# Designing a minibinder against an anti-sigma factor antagonist

The binder covered a largely helical face of its target, an anti-sigma factor antagonist, where a patch of leucines and valines was bordered by polar and charged side chains. The starting design was a 67-residue minibinder that laid two helices across this surface.

Target sequence: MPRPAEHPSDRDGEGDEERGGLHVVTGREGATRVVTVTGELDHDTGDVLRRALALPADEGPEDEGLERIVVDLTGLRFCDSTGLNILLRTRLDAETAGLRMELAGPRPVVARLFALTGVDGVLRIHPDLGAALRAPRPVADAPPSDGD

Starting binder sequence: PSEAQARLIRALIRILRRMLRGIEKDIREEKESAGEGDEKSMIQIRDRKNSAKTMRKNIREFEEMLQ

Structure prediction before any mutation:
């Protein structure tokens, strides 16, 4: 079985470029930071996402007024335990920083992984980015209906 | 931690433990199916073990936050 060529080392460019099959772009839509992920998320590529999701101590102008992080997974073809670990850690870090964290558009194979592991119980998942951006802002301290 | 934070942390720990069991199963299955000297399988096993180590560290840290 032929192996892939080992000469992709001539990859030019900087910034949001692909590393090992993962490409991450960060943007802003109102009070939401949008992190768009394309490719395959595994041990070899996880550091790219980990850095993009790192939460600085609200010191930059880009972070002013931020209420939510949405990770757009529409282009994510594969996710393993490394990827899940990054998302779960970020969920806790966002909570500590007073930010919501939500996911959008996982493909069926990734959505099944979330359901099997229970990730969909701690991260709100939207069918796509548009749905996430249109979703109403949750009311803080809404009366708990499951504790009655 | 607040009551809400504690509920989140406990949920995260539960998920991480489920994932850890899955990783351990994957390691066993890869060892059983790999041929002797299979470099690709050894790299995959190493990577899964490293992911498990990070996951155990996170579980420990989260449990400490509940103390």
């Amino acid at each position: 079985m032929p192996r892939p060529a080992e000469h992709p080392s001539d990859r030019d460019g900087e910034g949001d470029e692909e590393r090992g099959g993962l490409h991450v772009v960060t943007g802003r839509e109102g009070a939401t930071r949008v992190v768009t992920v394309t490719g395959e998320l595994d041990h070899d590529t996880g550091d790219v996402l980990r850095r993009a999701l790192a939460l600085p101590a609200d010191e930059g102008p880009e972070d002013e007024g931020l209420e939510r992080i949405v990770v757009d997974l529409t282009g994510l073809r594969f996710c393993d335990s490394t990827g899940l670990n990054i998302l779960l850690r970020t969920r806790l870090d966002a909570e500590t920083a007073g930010l919501r964290m939500e996911l959008a558009g996982p493909r069926p194979v990734v959505a099944r992984l979330f359901a099997l592991t229970g990730v969909d119980g701690v991260l709100r998942i939207h069918p796509d980015l548009g749905a996430a951006l249109r979703a109403p802002r949750p009311v803080a301290d809404a009366p708990p209906s499951d504790g009655d | 931690p607040s009551e809400a934070q504690a509920r989140l942390i406990r949920a995260l720990i539960r998920i991480l433990r489920r994932m850890l069991r899955g990783i351990e199963k994957d390691i066993r299955e890869e060892k059983e199916s790999a041929g002797e000297g299979d470099e690709k399988s050894m790299i995959q096993i190493r990577d899964r073990k490293n992911s498990a180590k990070t996951m155990r560290k996170n579980i420990r840290e989260f449990e400490e936050m509940l103390q």

Binder helix 1 lay over the greasy patch formed by target L84, L88, L92, V119 and V122. Helix 2 ran along target S81, N85 and R89 and also reached L92. Each design below was made from the running best and compared with it. All structures and binding effects here were predicted by computation, and none was measured in a laboratory.

## 1. L8F

Binder L8, on helix 1, packed against target R91, L92, E95 and V122. Replacing it with phenylalanine brought a large predicted loss. The variant had no reliable placement on the target, perhaps because a rigid ring could not fit where leucine had.

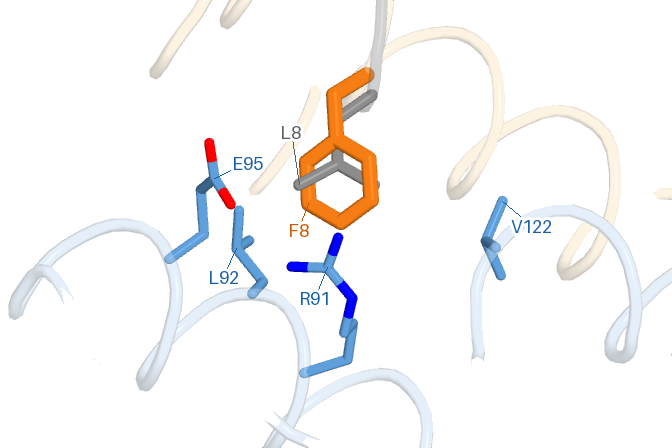
L8F near target R91, L92, E95 and V122, with the old side chain gray, the new one orange and target residues blue. Only one of the repeated predictions is pictured each time, with dashes for its possible hydrogen bonds; only those that persist from model to model count as bonds in the text.

## 2. N50S

Binder N50, on helix 2, had no lasting contact with the target. With serine there, predicted affinity increased, and this design became the running best. S50 only grazed target H43, too little to explain the gain.

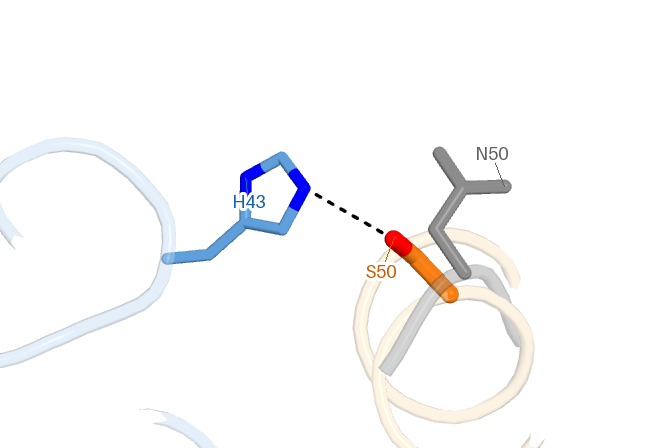
N50S beside target H43.

## 3. E3P, Q5R and I23Y

On binder helix 1, E3 made no regular contact, Q5 rested against target E95, and I23 brushed target S81. The combined predicted effect was negative. P3 stayed clear of the target, R5 hydrogen-bonded to target T96, and Y23 hydrogen-bonded to S81, including its backbone. New hydrogen bonds need not help, since polar groups must give up water to form them, but the cause of this loss was not isolated.

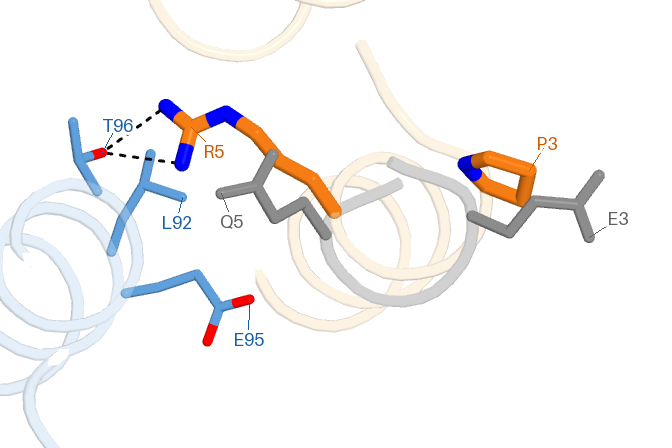
Q5R and E3P with target L92, E95 and T96.

## 4. R7A, L8E and I15T

Binder R7 had no stable contact, while L8 lay against target R91, E95 and V122, and I15 against target G118, V119 and V122. The substitutions were computed to be strongly unfavorable, leaving no convincing bound arrangement. Putting a charge and a hydroxyl on the greasy face of helix 1 probably cost hydrophobic packing, though the individual effects could not be separated.

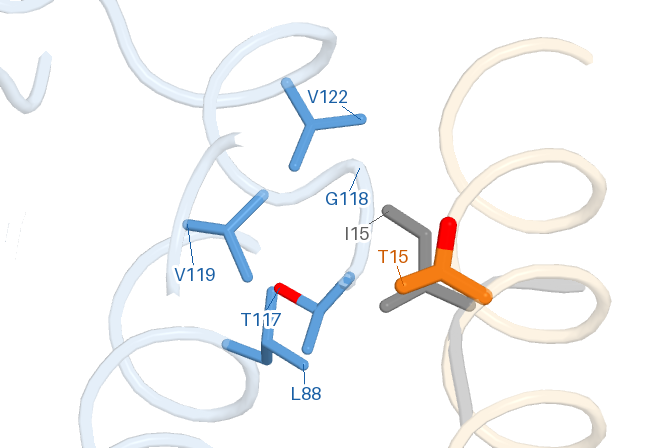
I15T, overlaid on the earlier design's pose, with target L88, T117, G118, V119 and V122.

## 5. M19L, Q44F and D47R

Binder M19, on helix 1, touched target S81, L84 and T117, whereas Q44 and D47 on helix 2 had no lasting contacts. This design was expected to be a stronger binder and became the running best, carrying all three substitutions forward with N50S.

L19 retained L84 and T117, F44 made no regular contact, and R47 formed a salt bridge with target D44. Binder I15 also reached target L88 and binder L16 reached target N85, while binder S51 lost its hydrogen bond to S81. Better helix 1 packing or removal of a negative charge near D44 could have helped, but no single substitution could be credited.

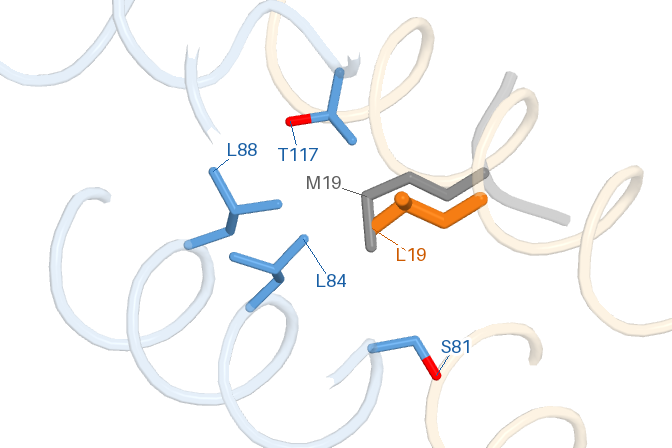
M19L among target S81, L84, L88 and T117.

## 6. R48L

Binder R48, on helix 2, did not engage the target. Leucine left predicted affinity essentially unchanged, and the substitution was not kept. L48 made no contact either, consistent with a position outside the interface.

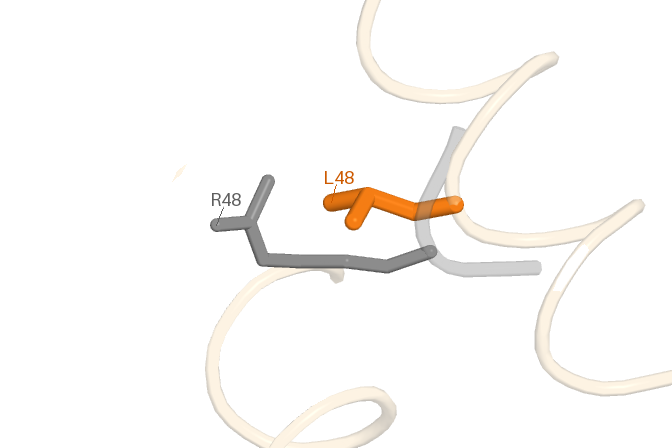
R48L, with no target residue close enough to be drawn.

## 7. I15A

Binder I15 sat against target L88, G118, V119 and V122. Shortening it to alanine caused a large predicted loss. A15 touched only target T117, and binder Q5 lost contact with target E95. A methyl group was probably too small to fill the space that isoleucine had occupied.

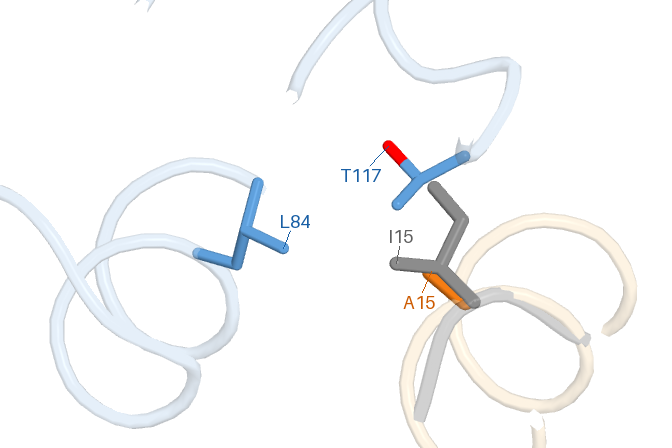
I15A with target L84 and T117, the old binder overlaid on the new pose.

## 8. L12I

Binder L12, on helix 1, nestled against target L88, L92 and V122. The predicted effect of isoleucine was neutral, so leucine stayed. I12 kept the same partners, suggesting that the site accepted different branching at the same size and hydrophobicity.

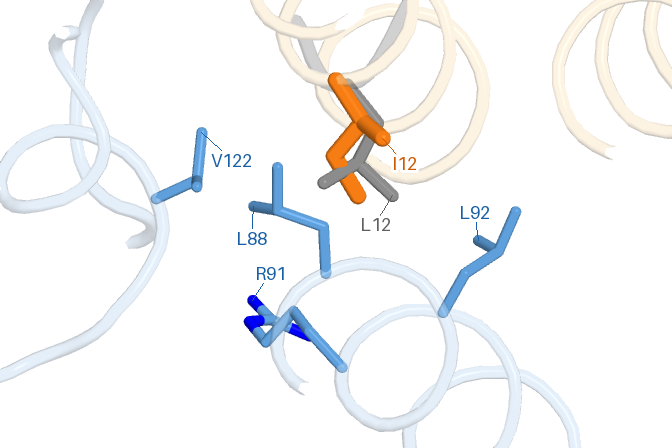
L12I with target L88, R91, L92 and V122.

## 9. L16T

Binder L16, a helical turn further along, packed against target N85 and L88. Threonine produced neither a clear predicted gain nor a loss, and was not adopted. T16 only skimmed those residues, so close packing here appeared to contribute little.

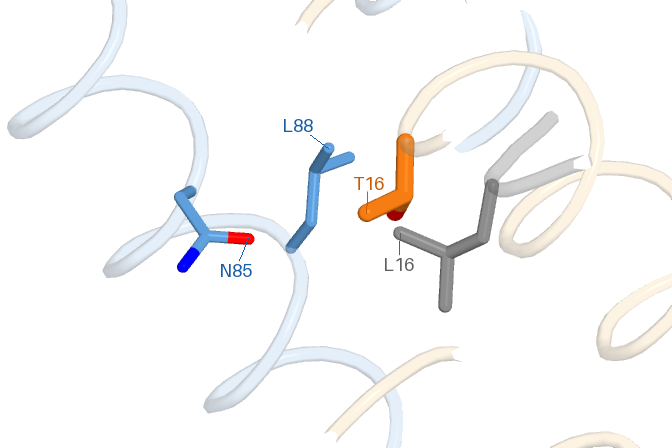
L16T beside target N85 and L88.

## 10. L16V

The same binder leucine, lying against target N85 and L88, was next replaced with valine. Predicted affinity held about level, and the running best stood. V16 kept L88, while binder L19 took over from I23 in touching target S81. A smaller hydrophobe seemed adequate here.

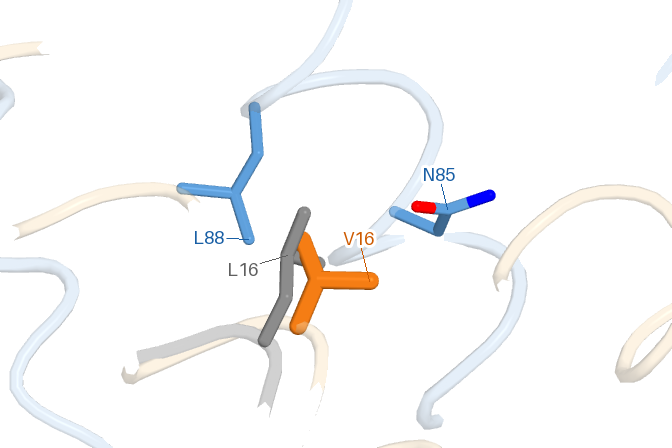
L16V beside target N85 and L88.

## 11. L16I

Isoleucine then replaced binder L16 at its contact with target N85 and L88. This design was expected to bind about as well as the running best and was not retained. I16 touched L88, and binder R18 settled against target T117. Position 16 probably tolerated these changes because it lay at the polar rim of the patch.

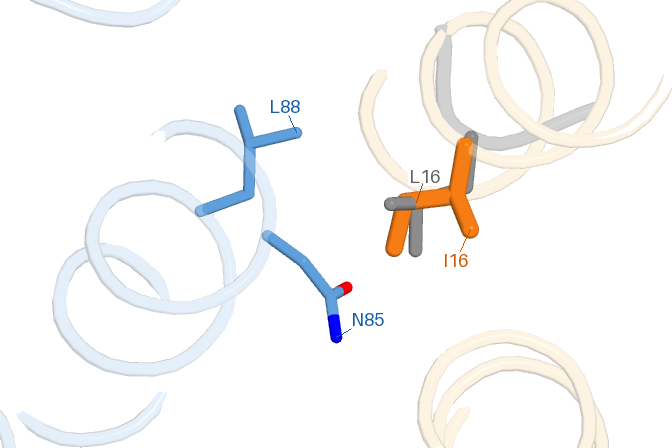
L16I beside target N85 and L88.

## 12. E3P, A52I and F62Y

Binder E3 and A52 had no regular contacts, while F62, on helix 2, lay against target R89 and L92. Predicted affinity decreased sharply. P3 and I52 stayed off the target and Y62 kept the old partners, but binder L12 lost target V122 and binder L16 lost target N85. The binder seemed to have shifted, although which substitution moved it was unclear.

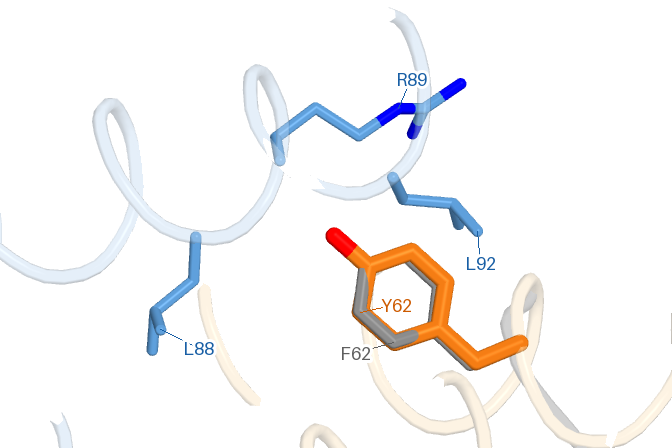
F62Y with target L88, R89 and L92, the old binder overlaid on the new pose.

## 13. R14E, S51G and F62Y

Binder R14 made no lasting contact, S51 hydrogen-bonded to target T82, and F62 rested on target R89 and L92. Together the substitutions were computed to be unfavorable. E14 made no contact, G51 lost the hydrogen bond, and Y62 kept its partners, while binder L16 came away from target N85 and L88. Glycine may have loosened helix 2. F62Y was also suspect, being shared with design 12, but it was never tested alone.

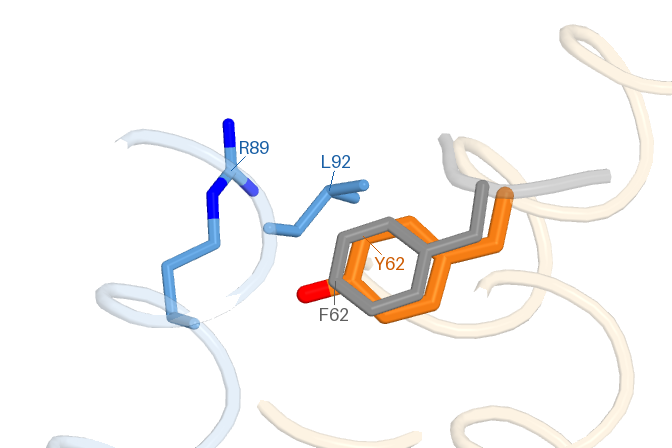
F62Y beside target R89 and L92.

## 14. R47N

Binder R47 formed a salt bridge with target D44. Asparagine made little difference to predicted affinity, so arginine remained. N47 leaned against target H43 instead. The salt bridge therefore looked dispensable and was unlikely to explain design 5 by itself.

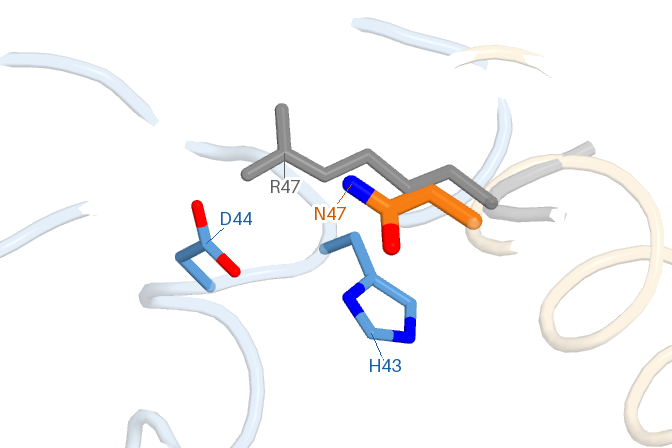
R47N with target H43 and D44.

## 15. M65I

Binder M65, near the end of helix 2, touched target L92. The switch to isoleucine was computed to be neutral and was not carried forward. I65 scarcely reached L92, suggesting that this outlying contact mattered little.

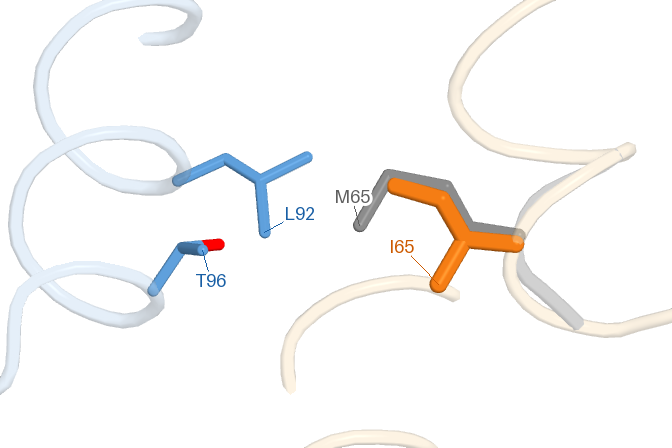
M65I near target L92 and T96.

## 16. L12W

Binder L12, set against target L88, L92 and V122, was changed to tryptophan. The predicted effect was strongly negative. W12 hydrogen-bonded to the L88 backbone and packed against target L88, R91 and V122, but lost L92, and binder M55 lost target N85. Since isoleucine had been tolerated, the bulk of the ring was the likely problem.

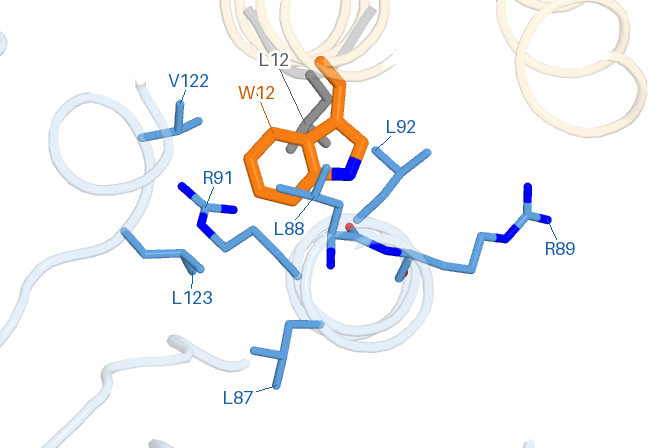
L12W among target L87, L88, R89, R91, L92, V122 and L123.

## 17. I15F, R18Y and M65Y

Binder I15 packed against target L88, G118, V119 and V122, R18 brushed target L116 and T117, and M65 touched target L92. This design was expected to be a much weaker binder, and no dependable bound structure emerged. Crowding at position 15 was plausible, but either tyrosine could also have contributed.

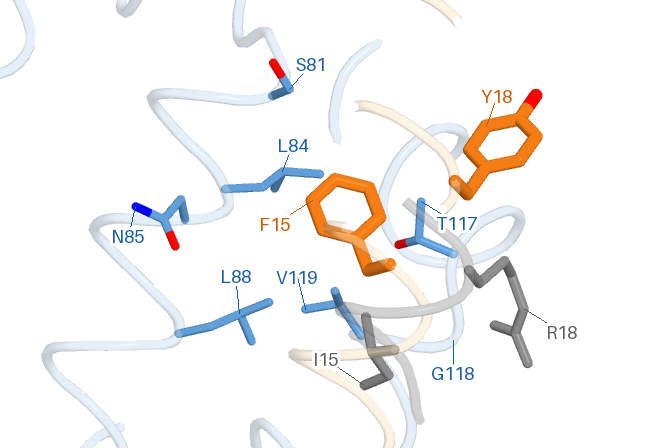
I15F and R18Y with target S81, L84, N85, L88, T117, G118 and V119.

## 18. R7Q, I23L and S50R

Binder R7 had no stable contact, I23 lay against target S81, and S50 grazed target H43. Predicted affinity barely moved, and none of the substitutions was kept. Q7 and R50 had no regular contacts, and L23 touched S81 only lightly. Unless opposing effects canceled, serine itself was not required at position 50.

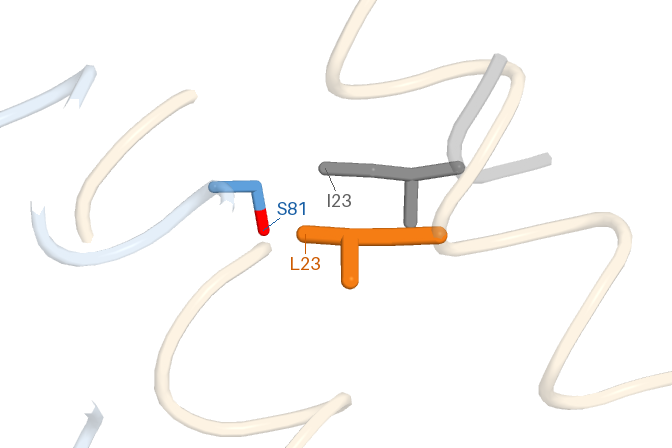
I23L beside target S81.

## 19. N58Q

Binder N58, on helix 2, hydrogen-bonded to target N85 and R89. Lengthening it to glutamine gave a predicted loss. Q58 kept the bond to N85 but merely packed against R89. Binder L8 gained target L92 and R18 gained target T117, while Q5 lost target E95. The extra methylene probably placed the amide poorly for bridging both polar partners.

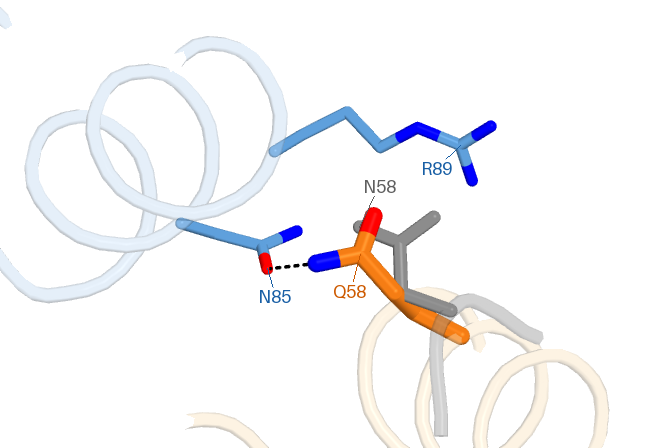
N58Q with target N85 and R89.

## The overall best design

Design 5 was the overall best, carrying N50S, M19L, Q44F and D47R. It was expected to be a much stronger binder than the starting design, and its interface was modeled with confidence.

Final binder sequence: PSEAQARLIRALIRILRRLLRGIEKDIREEKESAGEGDEKSMIFIRRRKSSAKTMRKNIREFEEMLQ

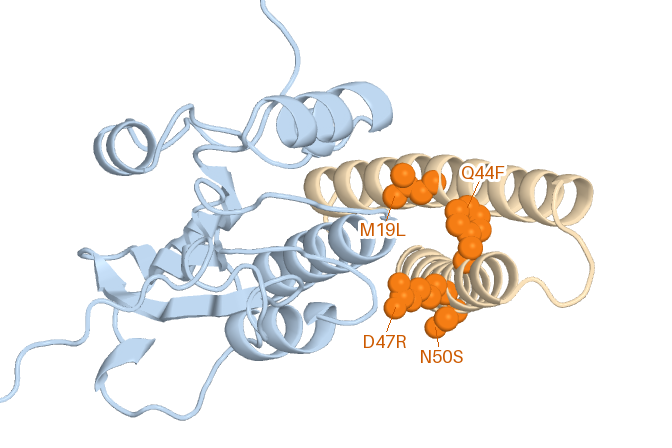
The whole final complex, with the target pale blue, the binder pale orange and side chains that differ from the start as orange spheres.

## What this target wants from a binder

The predictions favored medium-sized aliphatic side chains on binder helix 1: leucine at 8 against target R91, E95 and V122, leucine or isoleucine at 12 against target L88, L92 and V122, and isoleucine at 15 against target L88, G118, V119 and V122. Binder I9 and L19 extended this face over target L92 and L84, though their individual contributions were not tested.

On helix 2, the predictions favored asparagine over glutamine at 58, bridging target N85 and R89. The best design also placed binder S51 at target T82, M55 at S81 and N85, E61 at R89, and F62 at R89 and L92. Binder positions 16, 47, 48 and 65 tolerated the single substitutions tried. Serine was favored over asparagine at 50, for no clear structural reason.

The predictions argued most clearly against aromatic bulk at binder positions 8 and 12 and against shrinking 15 to alanine. Polar residues at 8 and 15, phenylalanine at 15, glycine at 51 and tyrosine at 62 also warranted caution, although each appeared only in combinations. Overall, a close hydrophobic fit was favored, and added hydrogen bonds did not guarantee a predicted gain.